Designing a minibinder for a RelE/ParE family toxin

The target is a type II toxin-antitoxin system RelE/ParE family toxin from Salinibacter ruber.

Target sequence: MNWTVRFYEDQEWQPAKEFLIEELTNAERSRFVQRMKYLQKKGLQLVAERPDILKKVEGESNLFRLSMTKSQNNPRFLLCAQTGETLIVLHGFKEKSRSDYEGAIEVAAHRRDKLQNP

Starting binder sequence: MEDEREIQEVHTRLKENPDDEEALERAIELGERIGGDEFISVFIEYMQDNDVEGFIEALRRLARAKARR

In silico complex, binder last:
């Protein structure tokens, strides 16, 4: 079973990919590659098997949070699922507060809705 | 220290274990040093698909181009 992981794209703009390239360290990028491989292998089963890595966002449909480390200033990604065993990485952000997380959810939910209702 | 020796070291480690986080980090650092920030995107694209050989070939291509200058 093999899932495809893609970055959200609006025309040629890939905001989550830009975050990964421009705002993270190489250690964080290598960790993201590891997380991507888990997603490709397990997809949404990770919610049950490794909730430390992937969690469903409370109060949202089809929205998931990918965690990379437990440290403060933790980079995280928000994703949604599409048909055909595909995960879309919608938004990357550094979670320093609940307010950061709530703001990130709004951005990701908007992008998810655009994909579901193009 | 020659770039090719460093490339071969990370190639060997990634062939044994594509999930070797230290080797992945070293590979990104080599790519950034040789090819700049643009190569970080290349790394992500290859390693997203576990394409160790494609990534290493891209690194070698960059190192050879740099050496010819």
């Amino acid at each position: 079973m093999n899932w495809t992981v893609r970055f959200y794209e609006d025309q040629e703009w890939q905001p989550a990919k830009e975050f990964l390239i421009e705002e993270l360290t190489n250690a964080e990028r290598s960790r993201f590659v590891q997380r991507m491989k888990y997603l490709q292998k397990k997809g949404l089963q990770l919610v049950a098997e490794r909730p430390d890595i992937l969690k469903k966002v409370e109060g949202e449909s089809n929205l998931f949070r990918l965690s990379m480390t437990k440290s403060q200033n933790n980079p995280r990604f928000l994703l949604c699922a599409q048909t055909g065993e595909t995960l879309i990485v919608l938004h990357g952000f550094k979670e320093k507060s609940r307010s950061d997380y709530e703001g990130a959810i709004e951005v990701a939910a908007h992008r998810r809705d655009k994909l579901q209702n193009p | 220290m020659e770039d090719e020796r460093e490339i071969q070291e990370v190639h060997t480690r990634l062939k044994e274990n594509p999930d070797d986080e230290e080797a992945l980090e070293r590979a990104i650092e080599l790519g950034e040093r040789i090819g700049g920030d643009e190569f970080i995107s290349v790394f992500i694209e290859y390693m997203q698909d576990n394409d160790v050989e494609g990534f290493i070939e891209a690194l070698r291509r960059l190192a050879r181009a740099k050496a010819r200058r």

All structures and binding outcomes here are computed, so experiments might show something different.

Would a binder with glutamate in place of loop residue Asp19 and arginine in place of second-helix Leu24 beat the starting design? Probably not; it is predicted to fall short. Asp19 pairs with target Lys37, while Leu24 grazes target Ser30, Val33 and Gln34. The variant cannot be placed reliably, so its contacts offer no explanation.

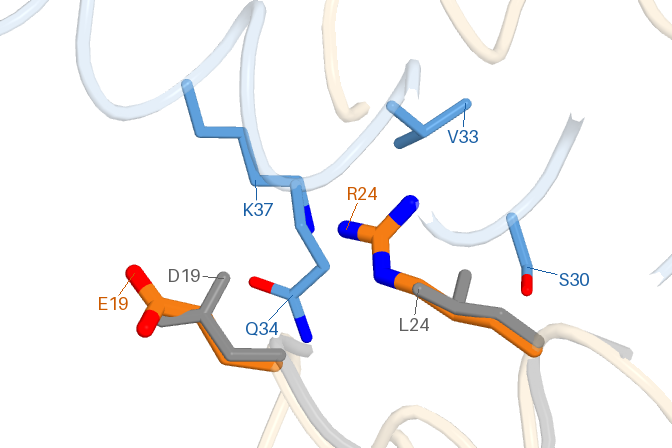
Glutamate 19 and arginine 24, laid onto the earlier pose near target Ser30, Val33, Gln34 and Lys37, with old side chains gray, new ones orange and target residues blue. Here and below, any dashes link polar atoms that lie close in one sampled model; the text goes by what most predictions agree on, which may be fewer bonds.

Is a variant with lysine in place of Glu29 and leucine in place of Ile44 a stronger or weaker binder? Weaker, by prediction. Glu29 skims target Asn26, and Ile44, in the binder's third helix, rests against target Leu20. Again no dependable arrangement emerges, and the starting sequence remains the working design.

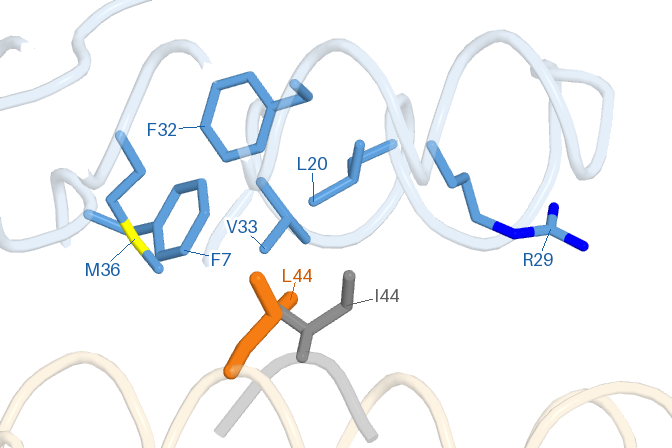
Leucine in place of Ile44, with target Phe7, Leu20, Val33 and Met36.

Is asparagine in place of Glu29, with arginine in place of Asp37, an upgrade? Yes, a large predicted upgrade. Both old residues hardly reach the target. Asn29 now hydrogen-bonds to target Asn26, while Arg37, in the third helix, bonds to the backbone of target Ile21 and forms a salt bridge with target Glu22. These links plausibly outweigh the like charge of nearby target Arg29 and some lost contacts with target Lys37 and Ser30. Both swaps enter the working design and share the credit.

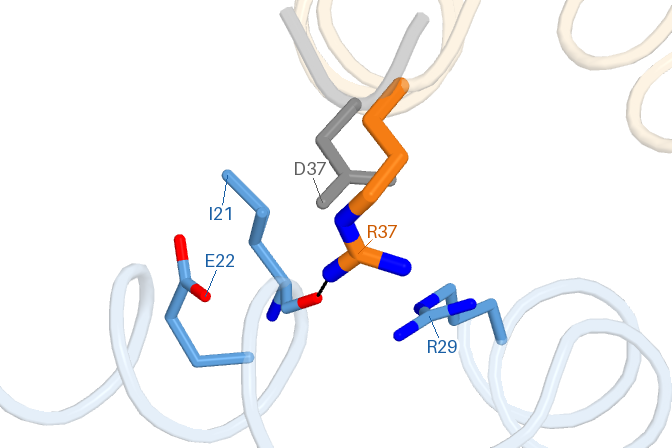
Arginine in place of Asp37, with target Ile21, Glu22 and Arg29.

Does binding improve with histidine in place of Ile28 and aspartate in place of Ile40? No, it is expected to decline from that of the new working design. His28 adds hydrogen bonds to target Asn26 and Arg29, and Asp40 pairs with that arginine. However, position 40 leaves target Ile21, and binder Arg37 loses its salt bridge. The new polar links may not repay those losses.

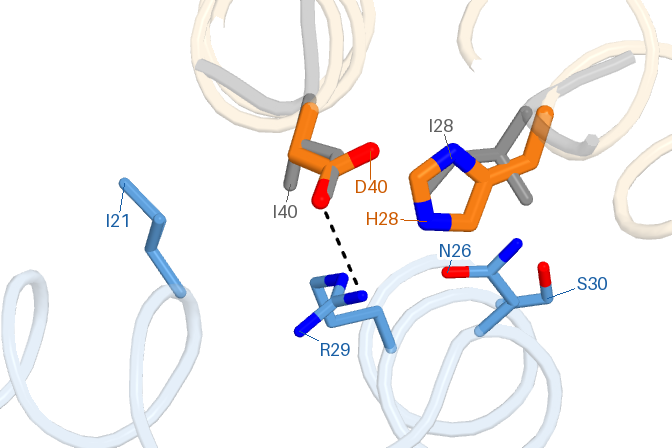
Histidine 28 and aspartate 40, with target Ile21, Asn26, Arg29 and Ser30.

Would the binder do better or worse with aspartate in place of Asn29 and tyrosine in place of Ile40? Far worse, the prediction says. Both keep their predecessors' partners, but binder Asp19 loses its salt bridge to target Lys41, and binder Leu24 and Gln48 also lose contacts. The larger ring may unsettle the fit farther away.

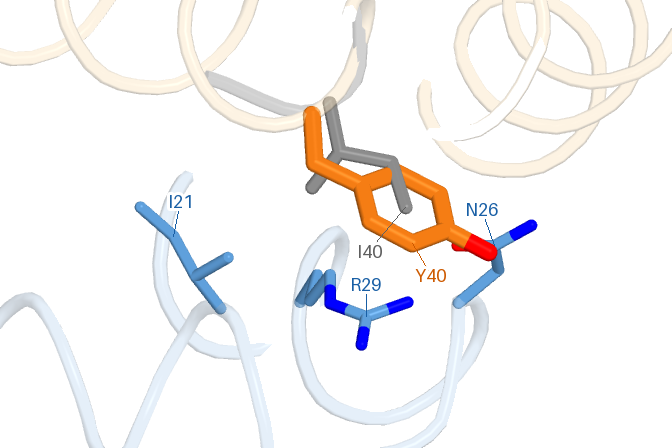
Tyrosine in place of Ile40, with target Ile21, Asn26 and Arg29.

Would serine in place of Glu32 and tryptophan in place of Phe43 beat the working design? Probably not; the predicted shortfall is large. Ser32 keeps the hydrogen bond to target Asn26. Trp43 spreads beyond target Val33 to Arg29 and Ser30, while binder Leu24 parts from target Gln34. Touching more residues need not mean fitting better.

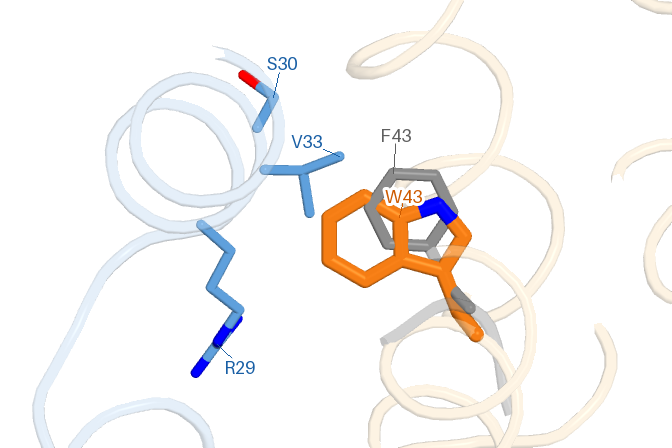
Tryptophan in place of Phe43, with target Arg29, Ser30 and Val33.

Is the binder stronger or weaker with glutamate in place of Ile28 and valine in place of Ile44? Much weaker, as modelled. The binder shifts: Glu28 pairs with target Lys37, away from its old neighbors Asn26 and Arg29, and the shorter Val44 keeps target Phe7 but trades Leu20 for Met36. Binder Glu21 also loses target Arg31. The isoleucines may help hold the helices in register.

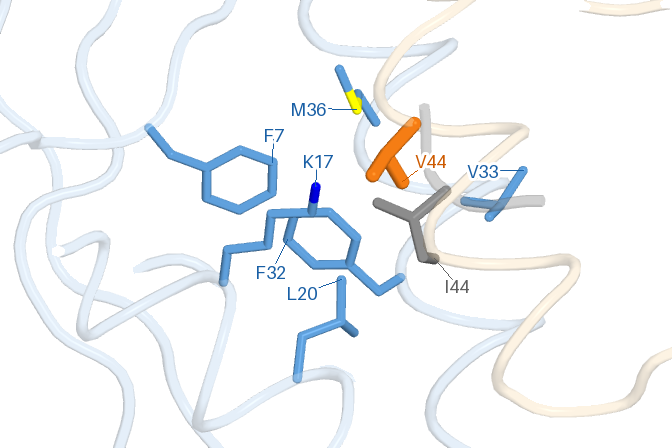
Valine in place of Ile44, with target Phe7, Leu20 and Met36.

Is threonine in place of Asn29, with tyrosine in place of Ile40, an upgrade? No, it is a large predicted downgrade. Thr29 still bonds to target Asn26, and Tyr40 adds a hydrogen bond to target Arg29. Yet binder Leu24 leaves target Val33, and binder Ile44 leaves target Phe7. Tyrosine has now fared badly with different partners, which casts suspicion on it without isolating it.

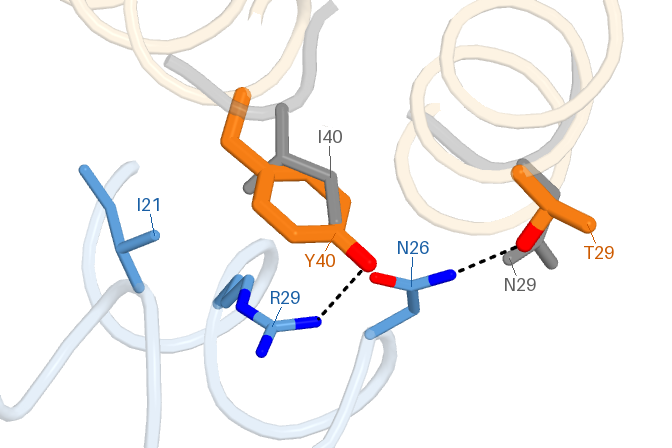
Tyrosine 40 and threonine 29, with target Ile21, Asn26 and Arg29.

Does methionine in place of both Glu21 and Glu32 improve binding? No, computed binding declines sharply. Met21 lies along target Ser30, Arg31 and Gln34 but cannot keep the salt bridge to Arg31, and Met32 gives up the hydrogen bond to target Asn26. This polar stretch of target helix seems poorly served by greasy replacements.

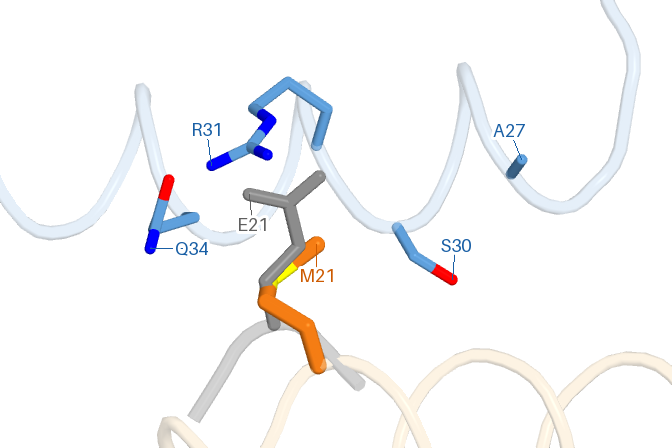
Methionine in place of Glu21, with target Ser30, Arg31 and Gln34.

Would binding be better or worse with tyrosine in place of both Glu21 and Gln48? Worse, according to the prediction. Tyr21 stays beside target Arg31 without a charge to pair with it. Gln48, late in the third helix, bonds to the backbone of target Val5 and to target Gln40; Tyr48 drops those bonds and leans on the target strand at Arg6 and Phe7. Ring contact appears not to replace the polar links.

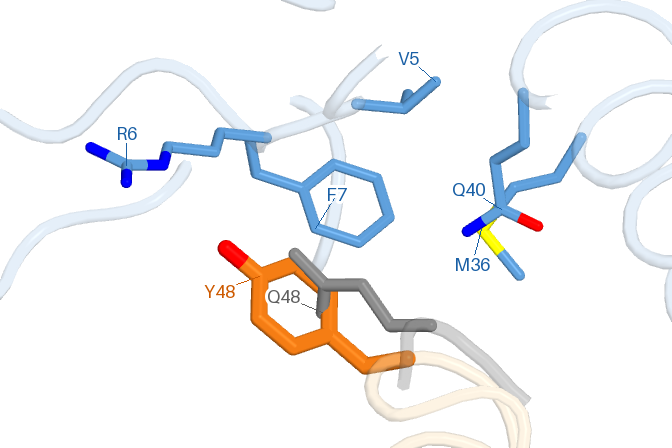
Tyrosine in place of Gln48, with target Val5, Arg6, Phe7 and Gln40.

Would serine in place of Asp19 and isoleucine in place of Met47 outdo the working design? Probably not; it is expected to bind less well. Ile47 keeps target Val33 and adds Met36, but the short, neutral Ser19 loses the salt bridge to target Lys41. Binder Arg37 loses its bridge too, so weaker charge pairing is a plausible cause.

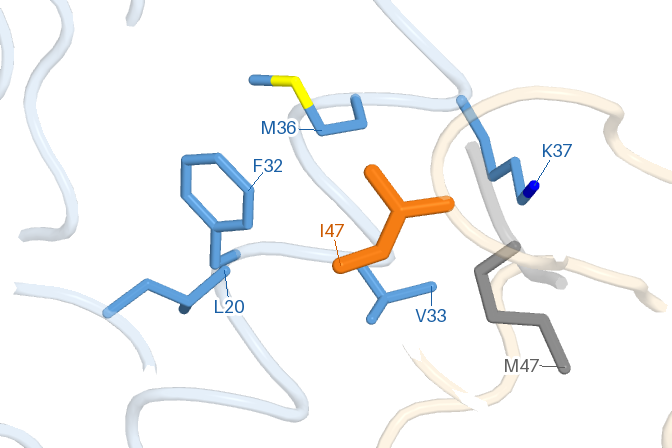
Isoleucine in place of Met47, with target Val33 and Met36.

Is a variant with glutamine in place of Glu21 and arginine in place of Glu45 stronger or weaker? Far weaker, by prediction. The glutamates pair with target Arg31 and Lys17, respectively; one swap removes a charge and the other reverses it. Lost attraction could be responsible, but the modelled complex is too uncertain to show it.

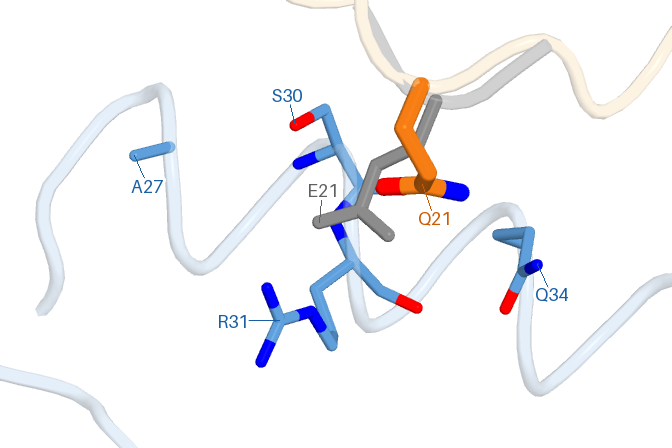
Glutamine in place of Glu21, laid onto the earlier pose near target Ser30, Arg31 and Gln34.

Are isoleucine in place of Pro18 and histidine in place of Asn50, both in binder loops, an upgrade? No, they are a predicted downgrade. Ile18 makes fuller contact with target Lys37, while position 50 moves its hydrogen bond from that lysine to target Gln40. These contacts do not explain the decline, though removing proline may loosen its loop.

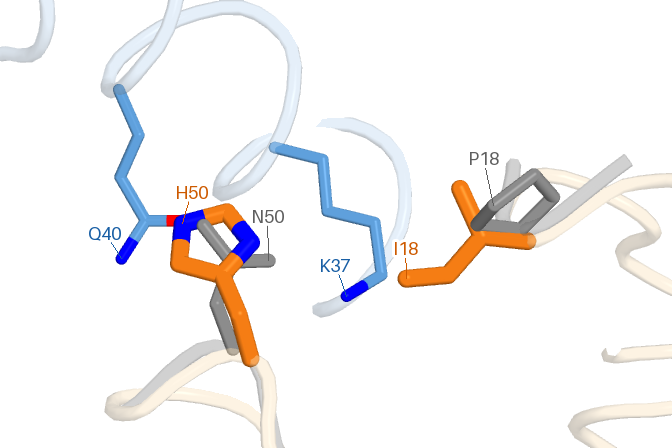
Histidine 50 and isoleucine 18, with target Lys37 and Gln40.

Does binding improve with tyrosine in place of Arg37 and asparagine in place of Ile44? No, it is predicted to drop steeply. The swaps remove the charge facing target Glu22 and put a polar group where isoleucine meets target Phe7 and Leu20. Either could hurt, but there is no trustworthy complex to inspect.

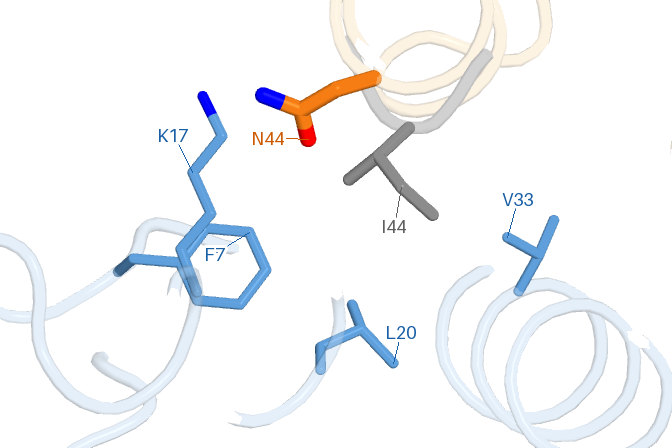
Asparagine in place of Ile44, laid onto the earlier pose near target Phe7 and Leu20.

Would the binder do better or worse with phenylalanine in place of both Asn29 and Ile40? Worse, as computed. Phe29 cannot keep the hydrogen bond to target Asn26. Phe40 leaves target Ile21 for Leu20 and Val33, while binder Ile44 loses target Leu20. Being hydrophobic may not be enough at position 40 if the shape differs.

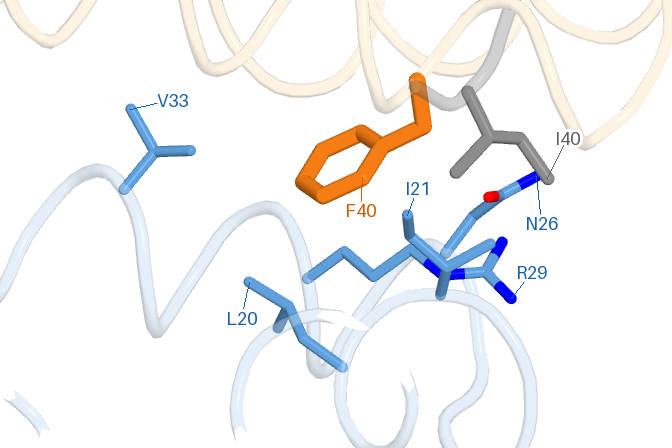
Phenylalanine in place of Ile40, with target Leu20, Ile21, Arg29 and Val33.

Would arginine in place of Glu25 and alanine in place of Gln48 beat the working design? Probably not; predicted binding is weaker. Position 25 touches target Ala27 either way. Ala48 keeps its backbone bond to target Gln40 but no longer reaches target Val5 or Phe7. Lost reach may matter, as may extra positive charge near a basic surface.

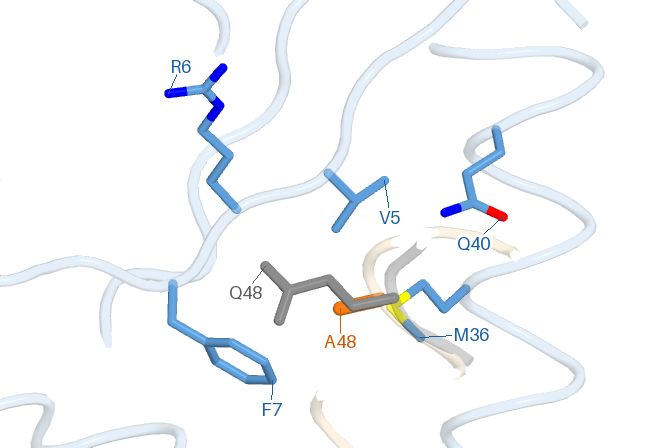
Alanine in place of Gln48, with target Val5, Phe7, Met36 and Gln40.

Is the binder stronger or weaker with methionine in place of Glu21 and histidine in place of Ile40? Much weaker, the prediction says. Met21 again forfeits the salt bridge to target Arg31. His40 hydrogen-bonds to target Asn26 and Arg29 but leaves Ile21, and binder Arg37 loses target Glu22. As with aspartate, polar bonds seem a poor trade for isoleucine's fit.

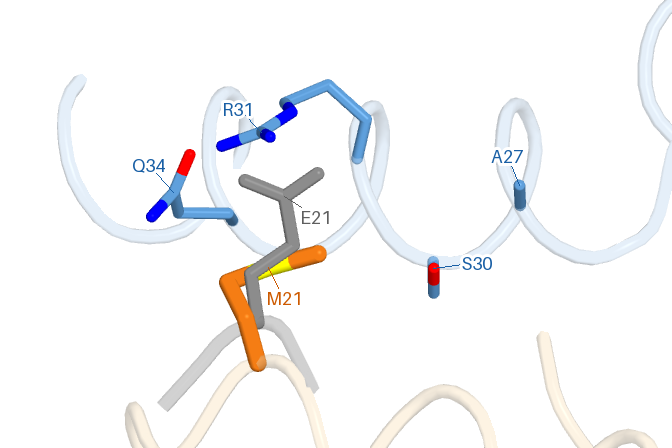
Methionine in place of Glu21, with target Ala27, Ser30, Arg31 and Gln34.

Is glutamine in place of Glu21, with tryptophan in place of Met47, an upgrade? No, it is a large computed downgrade. Gln21 bonds to target Ser30 but has no charge for Arg31. Trp47 adds bulk with no partner beyond target Val33, and binder Asn50 loses its bond to target Lys37. Every replacement of Glu21 has accompanied a decline, suggesting that its charge matters.

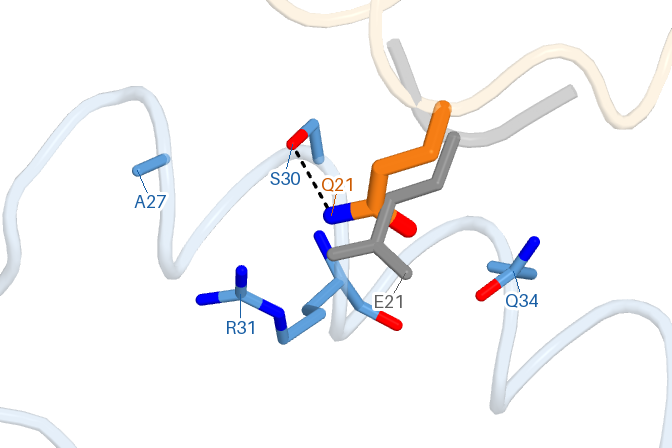
Glutamine in place of Glu21, with target Ser30 and Arg31.

Does glutamate in place of both Asp19 and Gln48 improve binding? Yes, predicted binding improves. The longer Glu19 keeps target Lys37 and the Lys41 salt bridge while reaching Tyr38. Glu48 gives up target Val5 and Met36, keeps Phe7 and Gln40, and gains contact and a backbone hydrogen bond with target Arg6, whose positive charge may suit an acidic neighbor. Both swaps are kept. Glu19 appeared earlier in a losing variant, so a swap's company evidently matters.

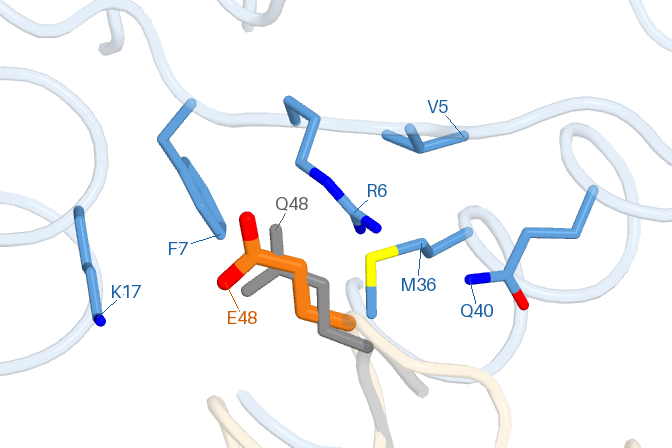
Glutamate in place of Gln48, with target Val5, Arg6, Phe7, Met36 and Gln40.

This variant, carrying Glu19, Asn29, Arg37 and Glu48, is the best overall. It is predicted to bind far better than the starting design, with a confidently modelled interface.

Final binder sequence: MEDEREIQEVHTRLKENPEDEEALERAINLGERIGGREFISVFIEYMEDNDVEGFIEALRRLARAKARR

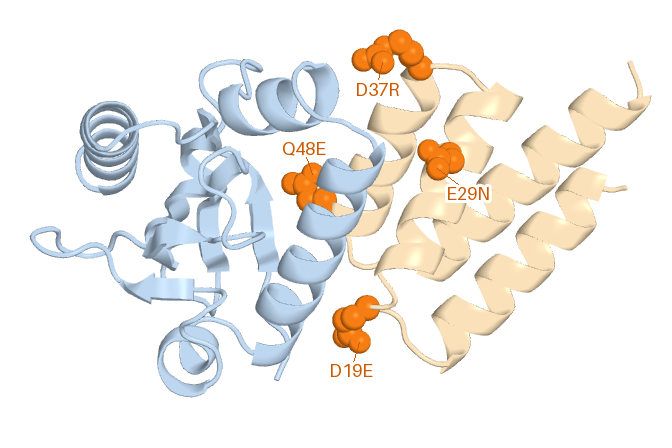
The final complex, with the target pale blue, the binder pale orange and the changed side chains as orange spheres.

What does this target want from a binder? Since swaps came in pairs, each preference is an inference, but the predictions favor a hydrophobic center of moderate-sized side chains. Binder Ile28 meets target Asn26 and Arg29, Ile40 meets target Ile21 and Arg29, and Ile44 meets target Phe7 and Leu20. Binder Leu24, Phe43 and Met47 gather around target Val33.

Around that center, they favor acids facing the target's basic residues: binder Glu19 with target Lys41, Glu21 with Arg31, Glu45 with Lys17, and Glu48 and Asp49 by Arg6. Binder Asn29 and Glu32 supply hydrogen bonds to target Asn26, as binder Asn50 does to target Lys37. Position 37 appears to suit arginine, which holds the backbone of target Ile21, although its salt bridge to target Glu22 is absent from the final model.

The predictions argue against removing those acidic charges, putting rings or polar groups at binder position 40, replacing Ile28 or Ile44, and enlarging positions 43 or 47 to tryptophan. They favor extending polar contacts at the edges while leaving the center's fit intact.